Student: How can a small helical binder grip a site where charged side chains, exposed backbone and hydrophobic patches lie side by side? The target is a nuclear transport factor 2 family protein from Pseudomonadota.

Target sequence: MSDDLHTVILAREQQRCDALLAGDIEALSGLLSERLVFAHANTNYDDKASLLARMSSGNIVYNTLRISEPRVVDLGDTALLVSRLTAGVTVGGQDKAIDNWTLSVWTQEAGEWRLVAYQPTAIPG

Starting binder, 84 residues: SFMRQAAEVLQEVEDASYARYEAARTPDSESRAARRRRREQVRRDFIALMKRKMGSGEVTGGPPSMSDAELEALFNRLVADMIN

In silico complex, binder last:
Amino acid sequence: MSDDLHTVILAREQQRCDALLAGDIEALSGLLSERLVFAHANTNYDDKASLLARMSSGNIVYNTLRISEPRVVDLGDTALLVSRLTAGVTVGGQDKAIDNWTLSVWTQEAGEWRLVAYQPTAIPG
Amino acid sequence: SFMRQAAEVLQEVEDASYARYEAARTPDSESRAARRRRREQVRRDFIALMKRKMGSGEVTGGPPSMSDAELEALFNRLVADMIN
Repeated sequence: MSDDLHTVILAREQQRCDALLAGDIEALSGLLSERLVFAHANTNYDDKASLLARMSSGNIVYNTLRISEPRVVDLGDTALLVSRLTAGVTVGGQDKAIDNWTLSVWTQEAGEWRLVAYQPTAIPG
Repeated sequence: SFMRQAAEVLQEVEDASYARYEAARTPDSESRAARRRRREQVRRDFIALMKRKMGSGEVTGGPPSMSDAELEALFNRLVADMIN
């Protein structure tokens, strides 16, 4: 039986994934905190503005995207989601596969859950 | 380093692309065709801006000059590295 927080956080993360699949930058923007720290597996990082710029450029196209094995840690107004993210993407004209353990940090701002931090770790093939 | 400077040029071009997208957003802006057009424009803008900055000395530490094909290969490498 899922608790309400687990269900809410998974729905928010799924909405983020759906926005990426659709290329829906406005929907993505609505899910992000202005305080966002978004790490990439290549040790580069973005804030909200630079992530949105990167995602709006069309350089990364998500063809498939799935979250599995979720675990939610309740910190009150903040929740941690640890999950496995698998995706098929096209980057620079080439198809690539993503398989990461991810930490997503969701926090409440003005009554809305927003992503405030993201850290992936690549799963060796 | 040259690679860090090139990544900064890519970020500058992506920021400008986002500003244009935001200013002119329509229901069609998220279509597959519109995303493809933005990607192609970002690539062209990256190549042009790199040439200008390398020629002016704003970007240093790389080859004396780079062809369009070499700059496209650099672009593709930078983009691919974003999600590795």

Tutor: It must cover the hydrophobic patches while finding partners for the polar groups it buries. All structures and binding outcomes here are computed, not measured. Each step makes substitutions in the parent sequence, the best binder so far.

Student: How does binding shift with p.Leu10Phe/p.Gln11Tyr/p.Tyr21Arg/p.Val42Ile?

Tutor: It is predicted to shift downward. In the parent, Gln11 hydrogen-bonds to target Arg54, Tyr21 rests on target Ile25, and Val42 on target Ser57. The variant has no reliable placement, so the cause stays open.

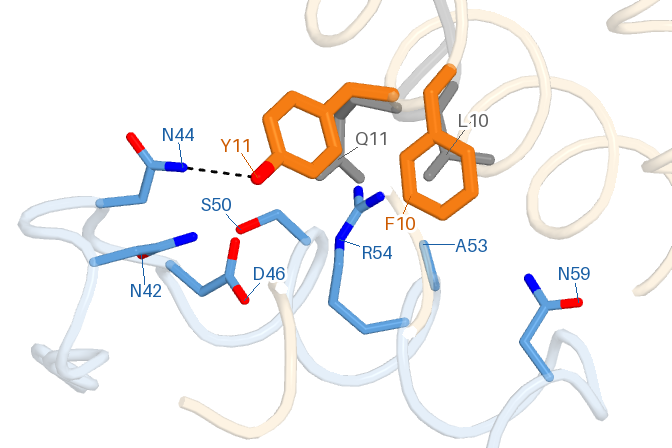
Substitutions p.Gln11Tyr and p.Leu10Phe near target Arg54 and Asn59, with old side chains gray, new ones orange and target residues blue. Only one of the repeated predictions is pictured each time, with dashes for its possible hydrogen bonds; some don't hold up in repeat predictions, and the text doesn't count them.

Student: After p.Arg38Met/p.Phe75Leu/p.Asp81Leu/p.Met82Arg, does it bind more or less avidly?

Tutor: Less avidly, by prediction. Methionine cannot reproduce binder Arg38's hydrogen bond to the target's Ser56 backbone, and Arg82 brings positive charge where methionine lay against target Arg54 and Ile60. Either might matter, but the variant's position is too uncertain to say.

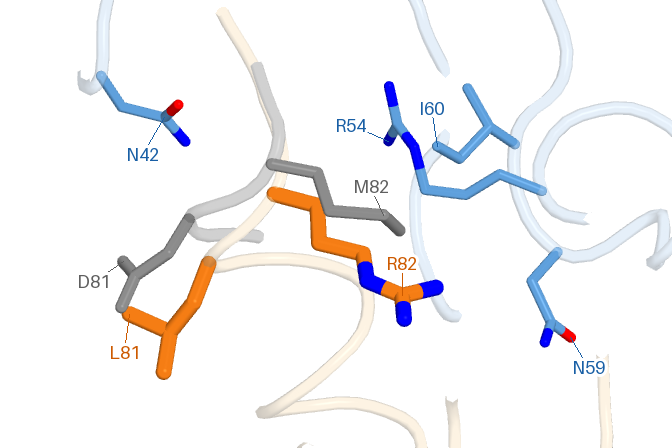
Substitutions p.Met82Arg and p.Asp81Leu near target Asn42, Arg54 and Ile60.

Student: Does p.Glu30Pro/p.Leu49Ala improve binding?

Tutor: No, predicted binding declines, with no dependable pose. Proline cannot donate a hydrogen bond like the one from binder Glu30 to the target's Ile25 backbone. Leu49 has no steady target contact, though shrinking it could loosen the binder's own fold.

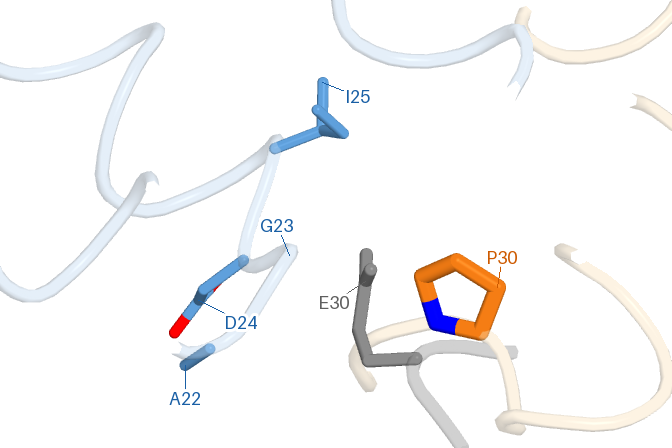
Substitution p.Glu30Pro beside target Asp24 and Ile25.

Student: Is p.Val42Gln likely to hurt the interaction?

Tutor: Yes, it is predicted to. Val42, in the binder's second helix, sits against target Ser57. A longer, polar side chain may fit poorly there, although no trustworthy complex emerges to show it.

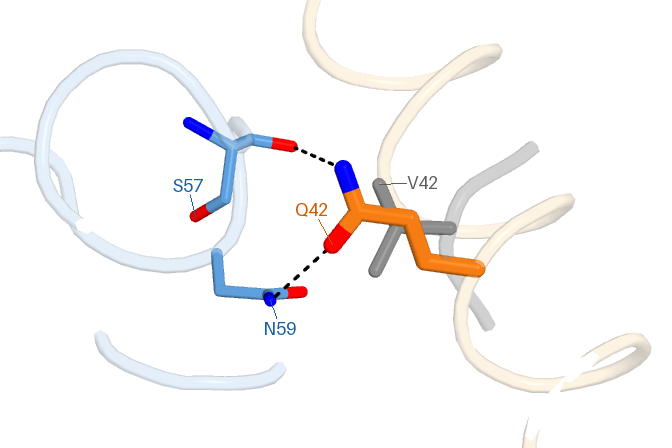
Substitution p.Val42Gln beside target Ser57 and Asn59.

Student: True or false: with p.Glu30Asn, it binds less well than the parent.

Tutor: False; it is predicted to bind better, and becomes the parent. The binder's loop glutamate sat near target Asp24, negative against negative. Neutral asparagine presumably relieves that repulsion, and it hydrogen-bonds to the target's Gly23 backbone instead of Ile25's.

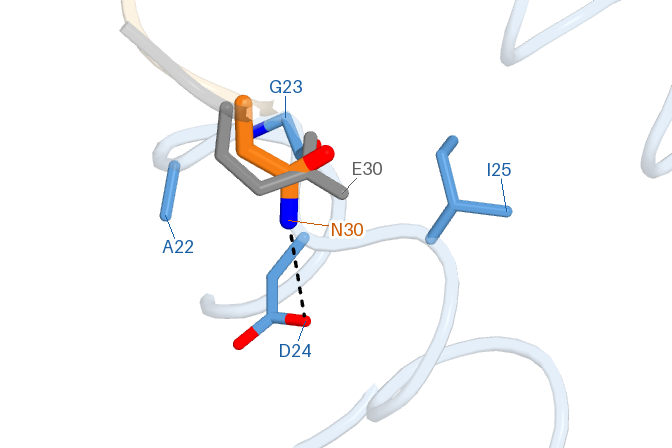
Substitution p.Glu30Asn beside target Gly23, Asp24 and Ile25.

Student: Which way does p.Arg39Gly/p.Asn76Asp move binding?

Tutor: Sharply upward in the prediction, and both substitutions are kept. Binder Arg39 lay across target Gly58 and Asn59, with a backbone hydrogen bond to Ser57; glycine bonds to Gly58's backbone instead. Losing the side chain may let the helix settle closer. Asp76 only grazes target Gln94 and Lys96, but neither substitution is tested alone.

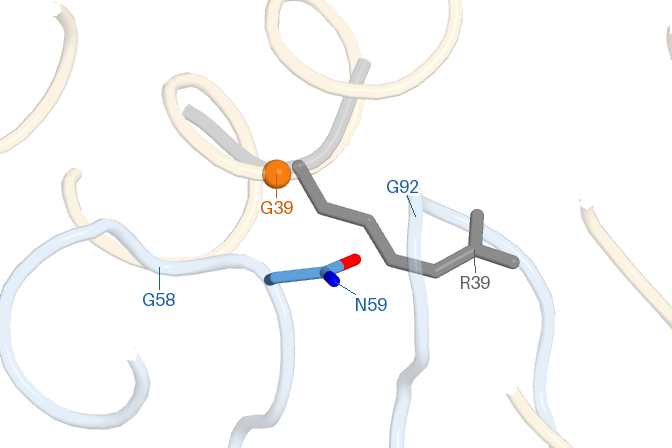
Substitution p.Arg39Gly near target Gly58 and Asn59, with the old binder laid onto the new pose.

Student: Is binding tighter or looser after p.Glu14Lys/p.Ser17Val/p.Arg43Gln/p.Val79Ala?

Tutor: Far looser, as modelled, with no credible pose. Lysine puts like charge where binder Glu14 formed a salt bridge with target Arg54. Valine lacks Ser17's hydroxyl for bonding to target Ser57, and positions 43 and 79 both shorten beside target Val91. The blame cannot be divided.

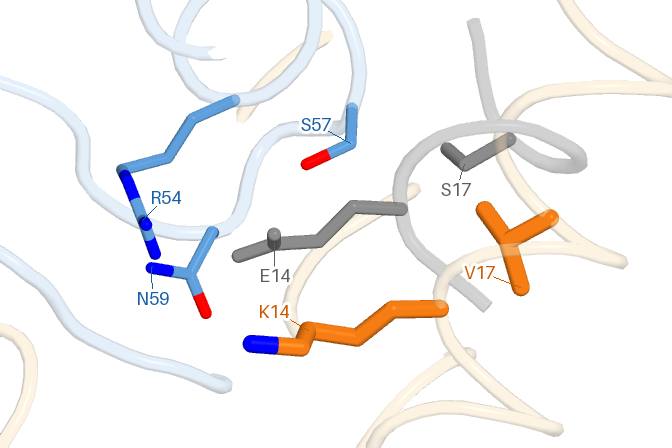
Substitutions p.Glu14Lys and p.Ser17Val near target Arg54, Ser57 and Asn59.

Student: Does p.Arg43Val bind better than the parent?

Tutor: No, predicted binding falls steeply. Binder Arg43 hydrogen-bonds to target Gln94 and the backbone of Val91 and Gly92, whereas valine merely leans on Gly92. In this pose, a long, positively charged side chain seems to suit that loop better.

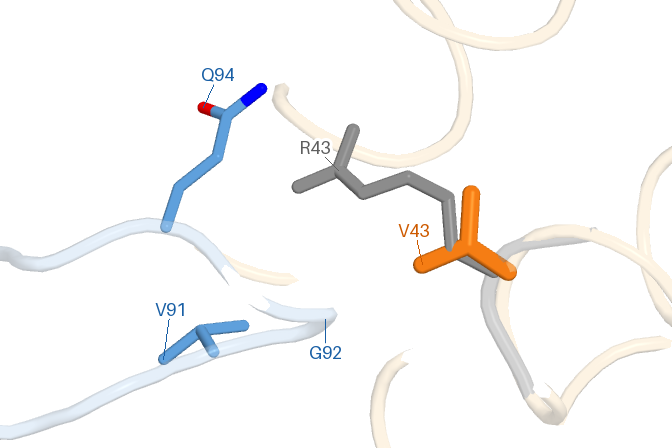
Substitution p.Arg43Val beside target Val91, Gly92 and Gln94.

Student: Would p.Leu10Lys/p.Gln11His/p.Arg36His/p.Arg43Lys harm the interaction?

Tutor: No, it is predicted to help, and all four carry forward. The binder shifts: His36 and Lys43 give up the arginines' hydrogen bonds, while His11 moves from target Ser50 to Arg54, which Lys10 brushes. Binder Asp15 gains a salt bridge with Arg54 too. The new arrangement may outweigh the losses, so Arg43's bonds are not indispensable.

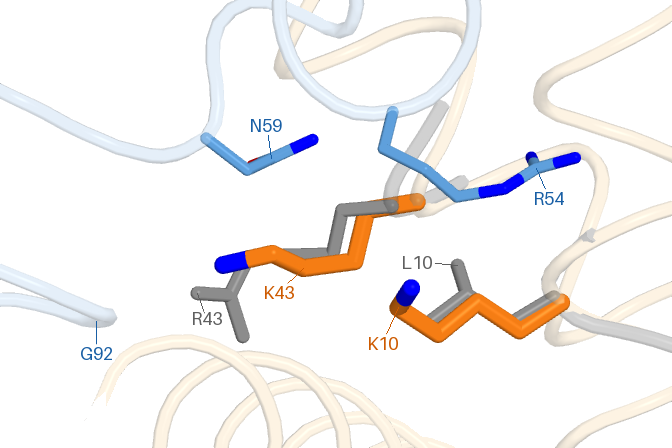
Substitutions p.Arg43Lys and p.Leu10Lys near target Arg54, Asn59 and Gly92, with the old binder laid onto the new pose.

Student: True or false: p.His11Val/p.Arg35Glu/p.Asp76Ser/p.Met82Ser weakens binding.

Tutor: True, according to the prediction. Val11 still touches target Arg54 but without the backbone hydrogen bond, and Glu35 loses arginine's bond to the target's Ala22 backbone. Little Ser82 hardly reaches target His40, which methionine covered along with Arg54. Ser76 keeps contact with target Gly92. Several losses probably add up.

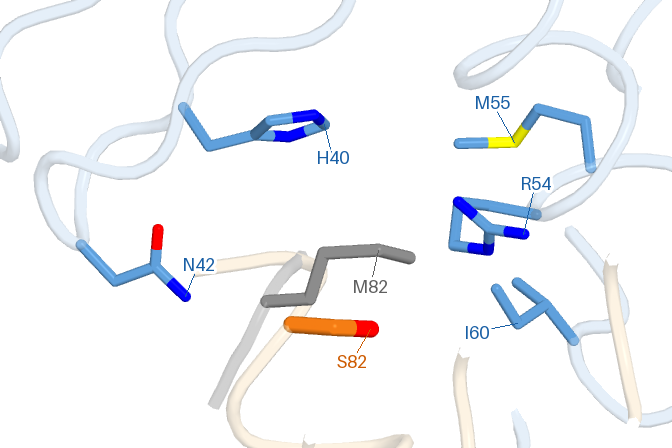
Substitution p.Met82Ser near target His40, Asn42 and Arg54.

Student: How does binding respond to p.Arg35Asp/p.Val79Thr?

Tutor: Modelled binding drops. Aspartate, like glutamate, cannot donate binder Arg35's hydrogen bond to the target's Ala22 backbone. Thr79 keeps valine's contacts with target Ile60 and Val91, but brings a hydroxyl to a hydrophobic patch. Either could be costly.

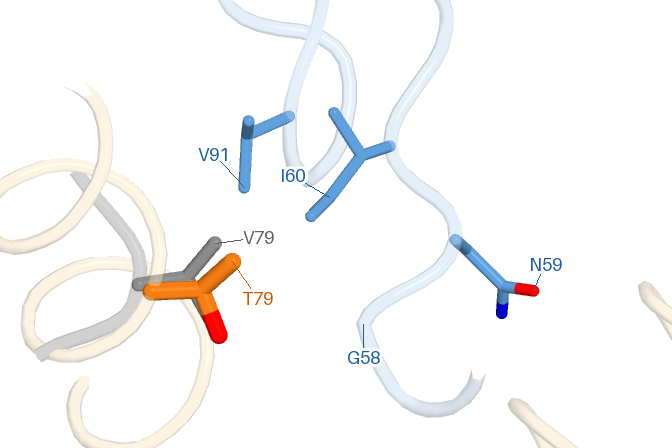
Substitution p.Val79Thr beside target Ile60 and Val91.

Student: More avid or less with p.Met82Lys/p.Ile83Leu?

Tutor: Less, the prediction suggests. Binder Lys82 finds a salt bridge with target Asp46, and Leu83 adds target Val91 and Ile98 to isoleucine's contacts. Yet methionine's packing against target His40 and Arg54 disappears, which may cost more than these gains return.

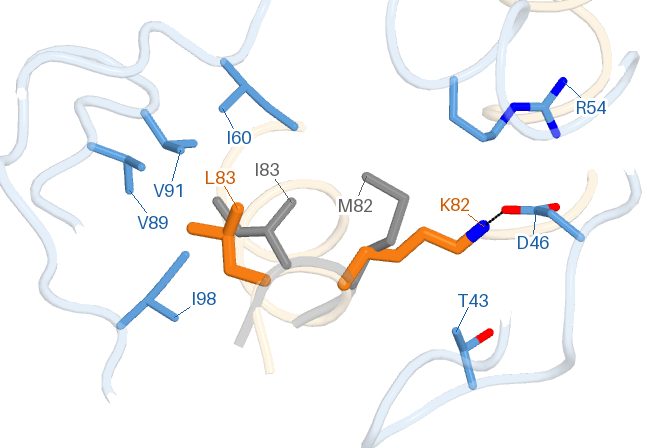
Substitutions p.Ile83Leu and p.Met82Lys near target Asp46, Arg54, Ile60 and Ile98.

Student: Is binding improved by p.Glu14Phe/p.Val79Ile/p.Ala80Gln/p.Met82Arg?

Tutor: No, it is predicted to be much weaker. Binder Phe14 touches target Arg54 but cannot pair with its charge, and as the pose moves, Asp15's salt bridge goes too. Ile79 leaves target Ile60 and Val91 for Asn59, and Arg82 retains only target His40. Gln80's new hydrogen bond to the target's Val91 backbone apparently cannot compensate.

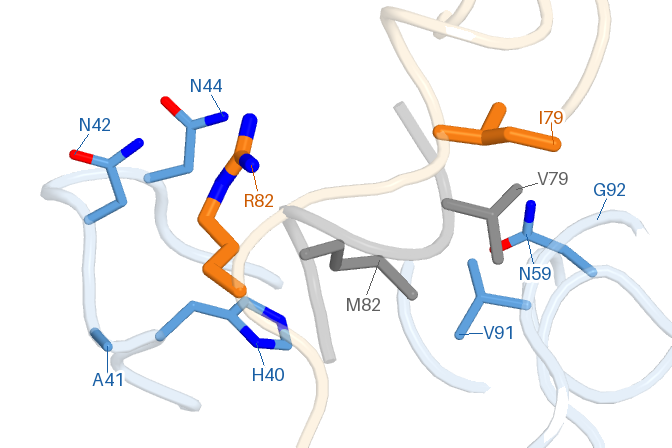
Substitutions p.Met82Arg and p.Val79Ile near target His40, Asn59 and Val91.

Student: Is p.Phe75Tyr likely to hurt?

Tutor: No, predicted binding stays about the same, so the parent stands. Both rings rest on target Asn59, and tyrosine adds a hydrogen bond to it. That bond may simply replace one with water.

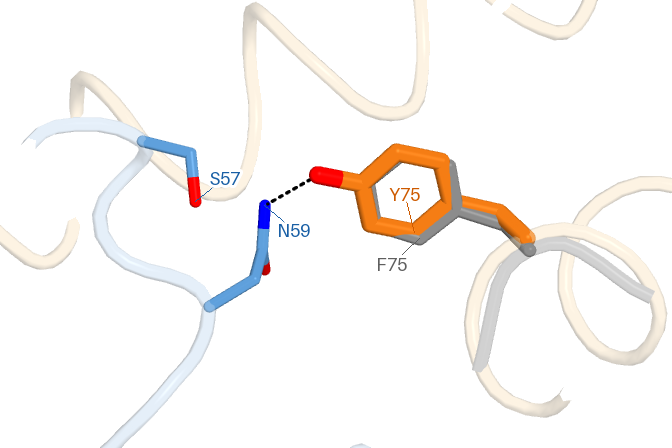
Substitution p.Phe75Tyr beside target Ser57 and Asn59.

Student: True or false: p.Asp15Asn binds less well than the parent.

Tutor: True, and by a wide predicted margin. Asparagine is similar in size but uncharged: the salt bridge to target Arg54 vanishes, leaving only a faint touch on target Ala53. Binder His11 also stops packing against Arg54. This single substitution argues strongly for negative charge here.

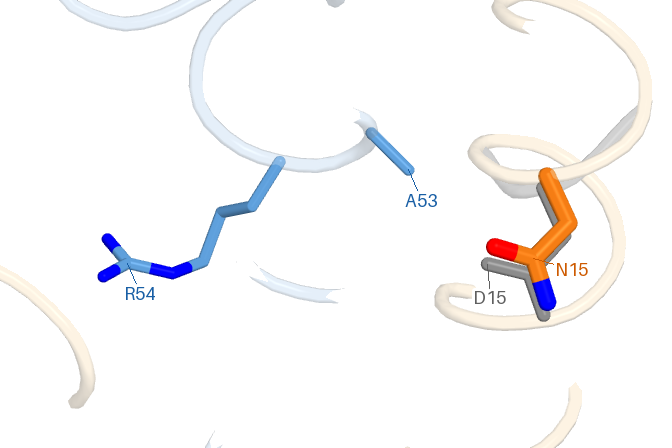
Substitution p.Asp15Asn beside target Ala53 and Arg54.

Student: Does binding shift with p.Arg25Ile?

Tutor: Not appreciably in the prediction, and arginine stays. The binder's loop loses its salt bridge with target Glu26, while binder Tyr21 gains contact with that glutamate. This ion pair seems to be worth much less than Asp15's.

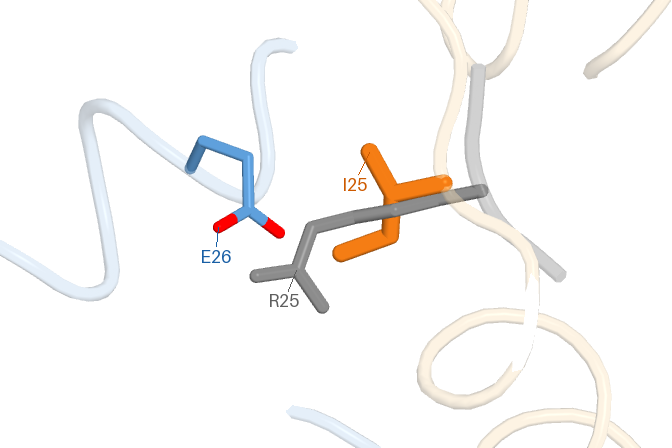
Substitution p.Arg25Ile beside target Glu26.

Student: After p.Lys10Ser, is binding more or less avid?

Tutor: Less avid, as computed. Binder Lys10 only skims target Arg54 and serine makes no steady contact, so direct contacts explain little. The effect may be indirect, since His11's packing and Asp15's salt bridge with Arg54 both disappear.

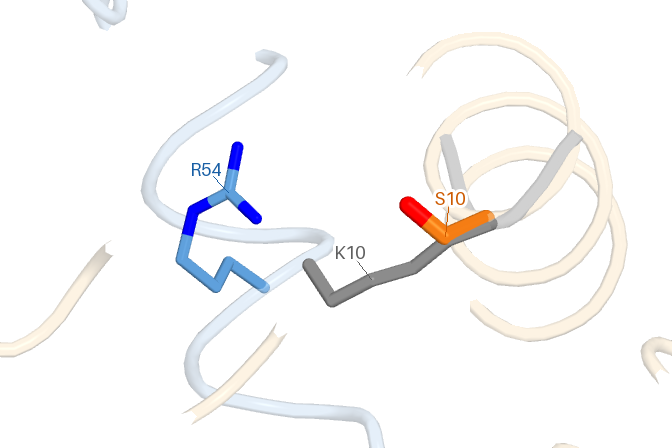
Substitution p.Lys10Ser near target Arg54.

Student: Which design is best overall?

Tutor: The one carrying p.Leu10Lys/p.Gln11His/p.Glu30Asn/p.Arg36His/p.Arg39Gly/p.Arg43Lys/p.Asn76Asp. It is predicted to bind far better than the start, with a confidently modelled interface.

Final sequence: SFMRQAAEVKHEVEDASYARYEAARTPDSNSRAARHRRGEQVKRDFIALMKRKMGSGEVTGGPPSMSDAELEALFDRLVADMIN

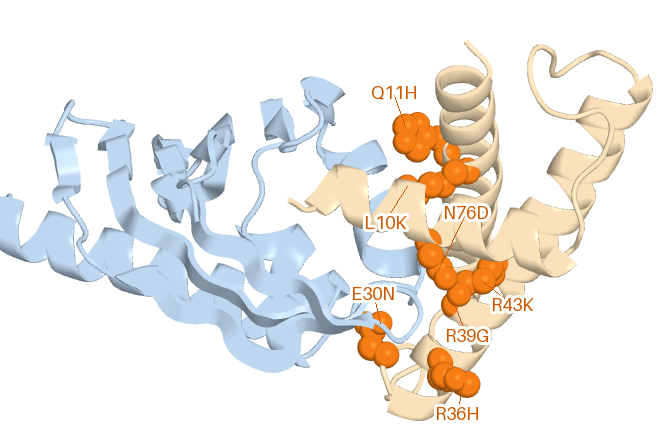
The final complex, with the target pale blue, the binder pale orange and side chains that differ from the start as orange spheres.

Student: What does this target want from a binder?

Tutor: The predictions favor negative charge around target Arg54, from binder Asp15 and probably Glu14, with His11 alongside and Lys10 nearby. In the second helix, they favor Gly39 and compact Val42 against the target's Ser57 to Asn59 stretch, with Arg35 and Arg38 donating hydrogen bonds to target backbone. In the third, they favor hydrophobic side chains: Val79 and Ile83 on the target's Ile60, Val89 and Val91 patch, and Met82 against its His40 and Arg54. Many of these preferences rest on combined substitutions, so they are tentative. Binder positions 25 and 75 look more tolerant.

In the binder, the predictions argue against neutralizing Asp15, placing an acid at 30 beside target Asp24, or using glutamine at 42, valine at 43 or serine at 10. Variants with an acid at 35 or a polar residue at 82 also fare worse, though always alongside other substitutions.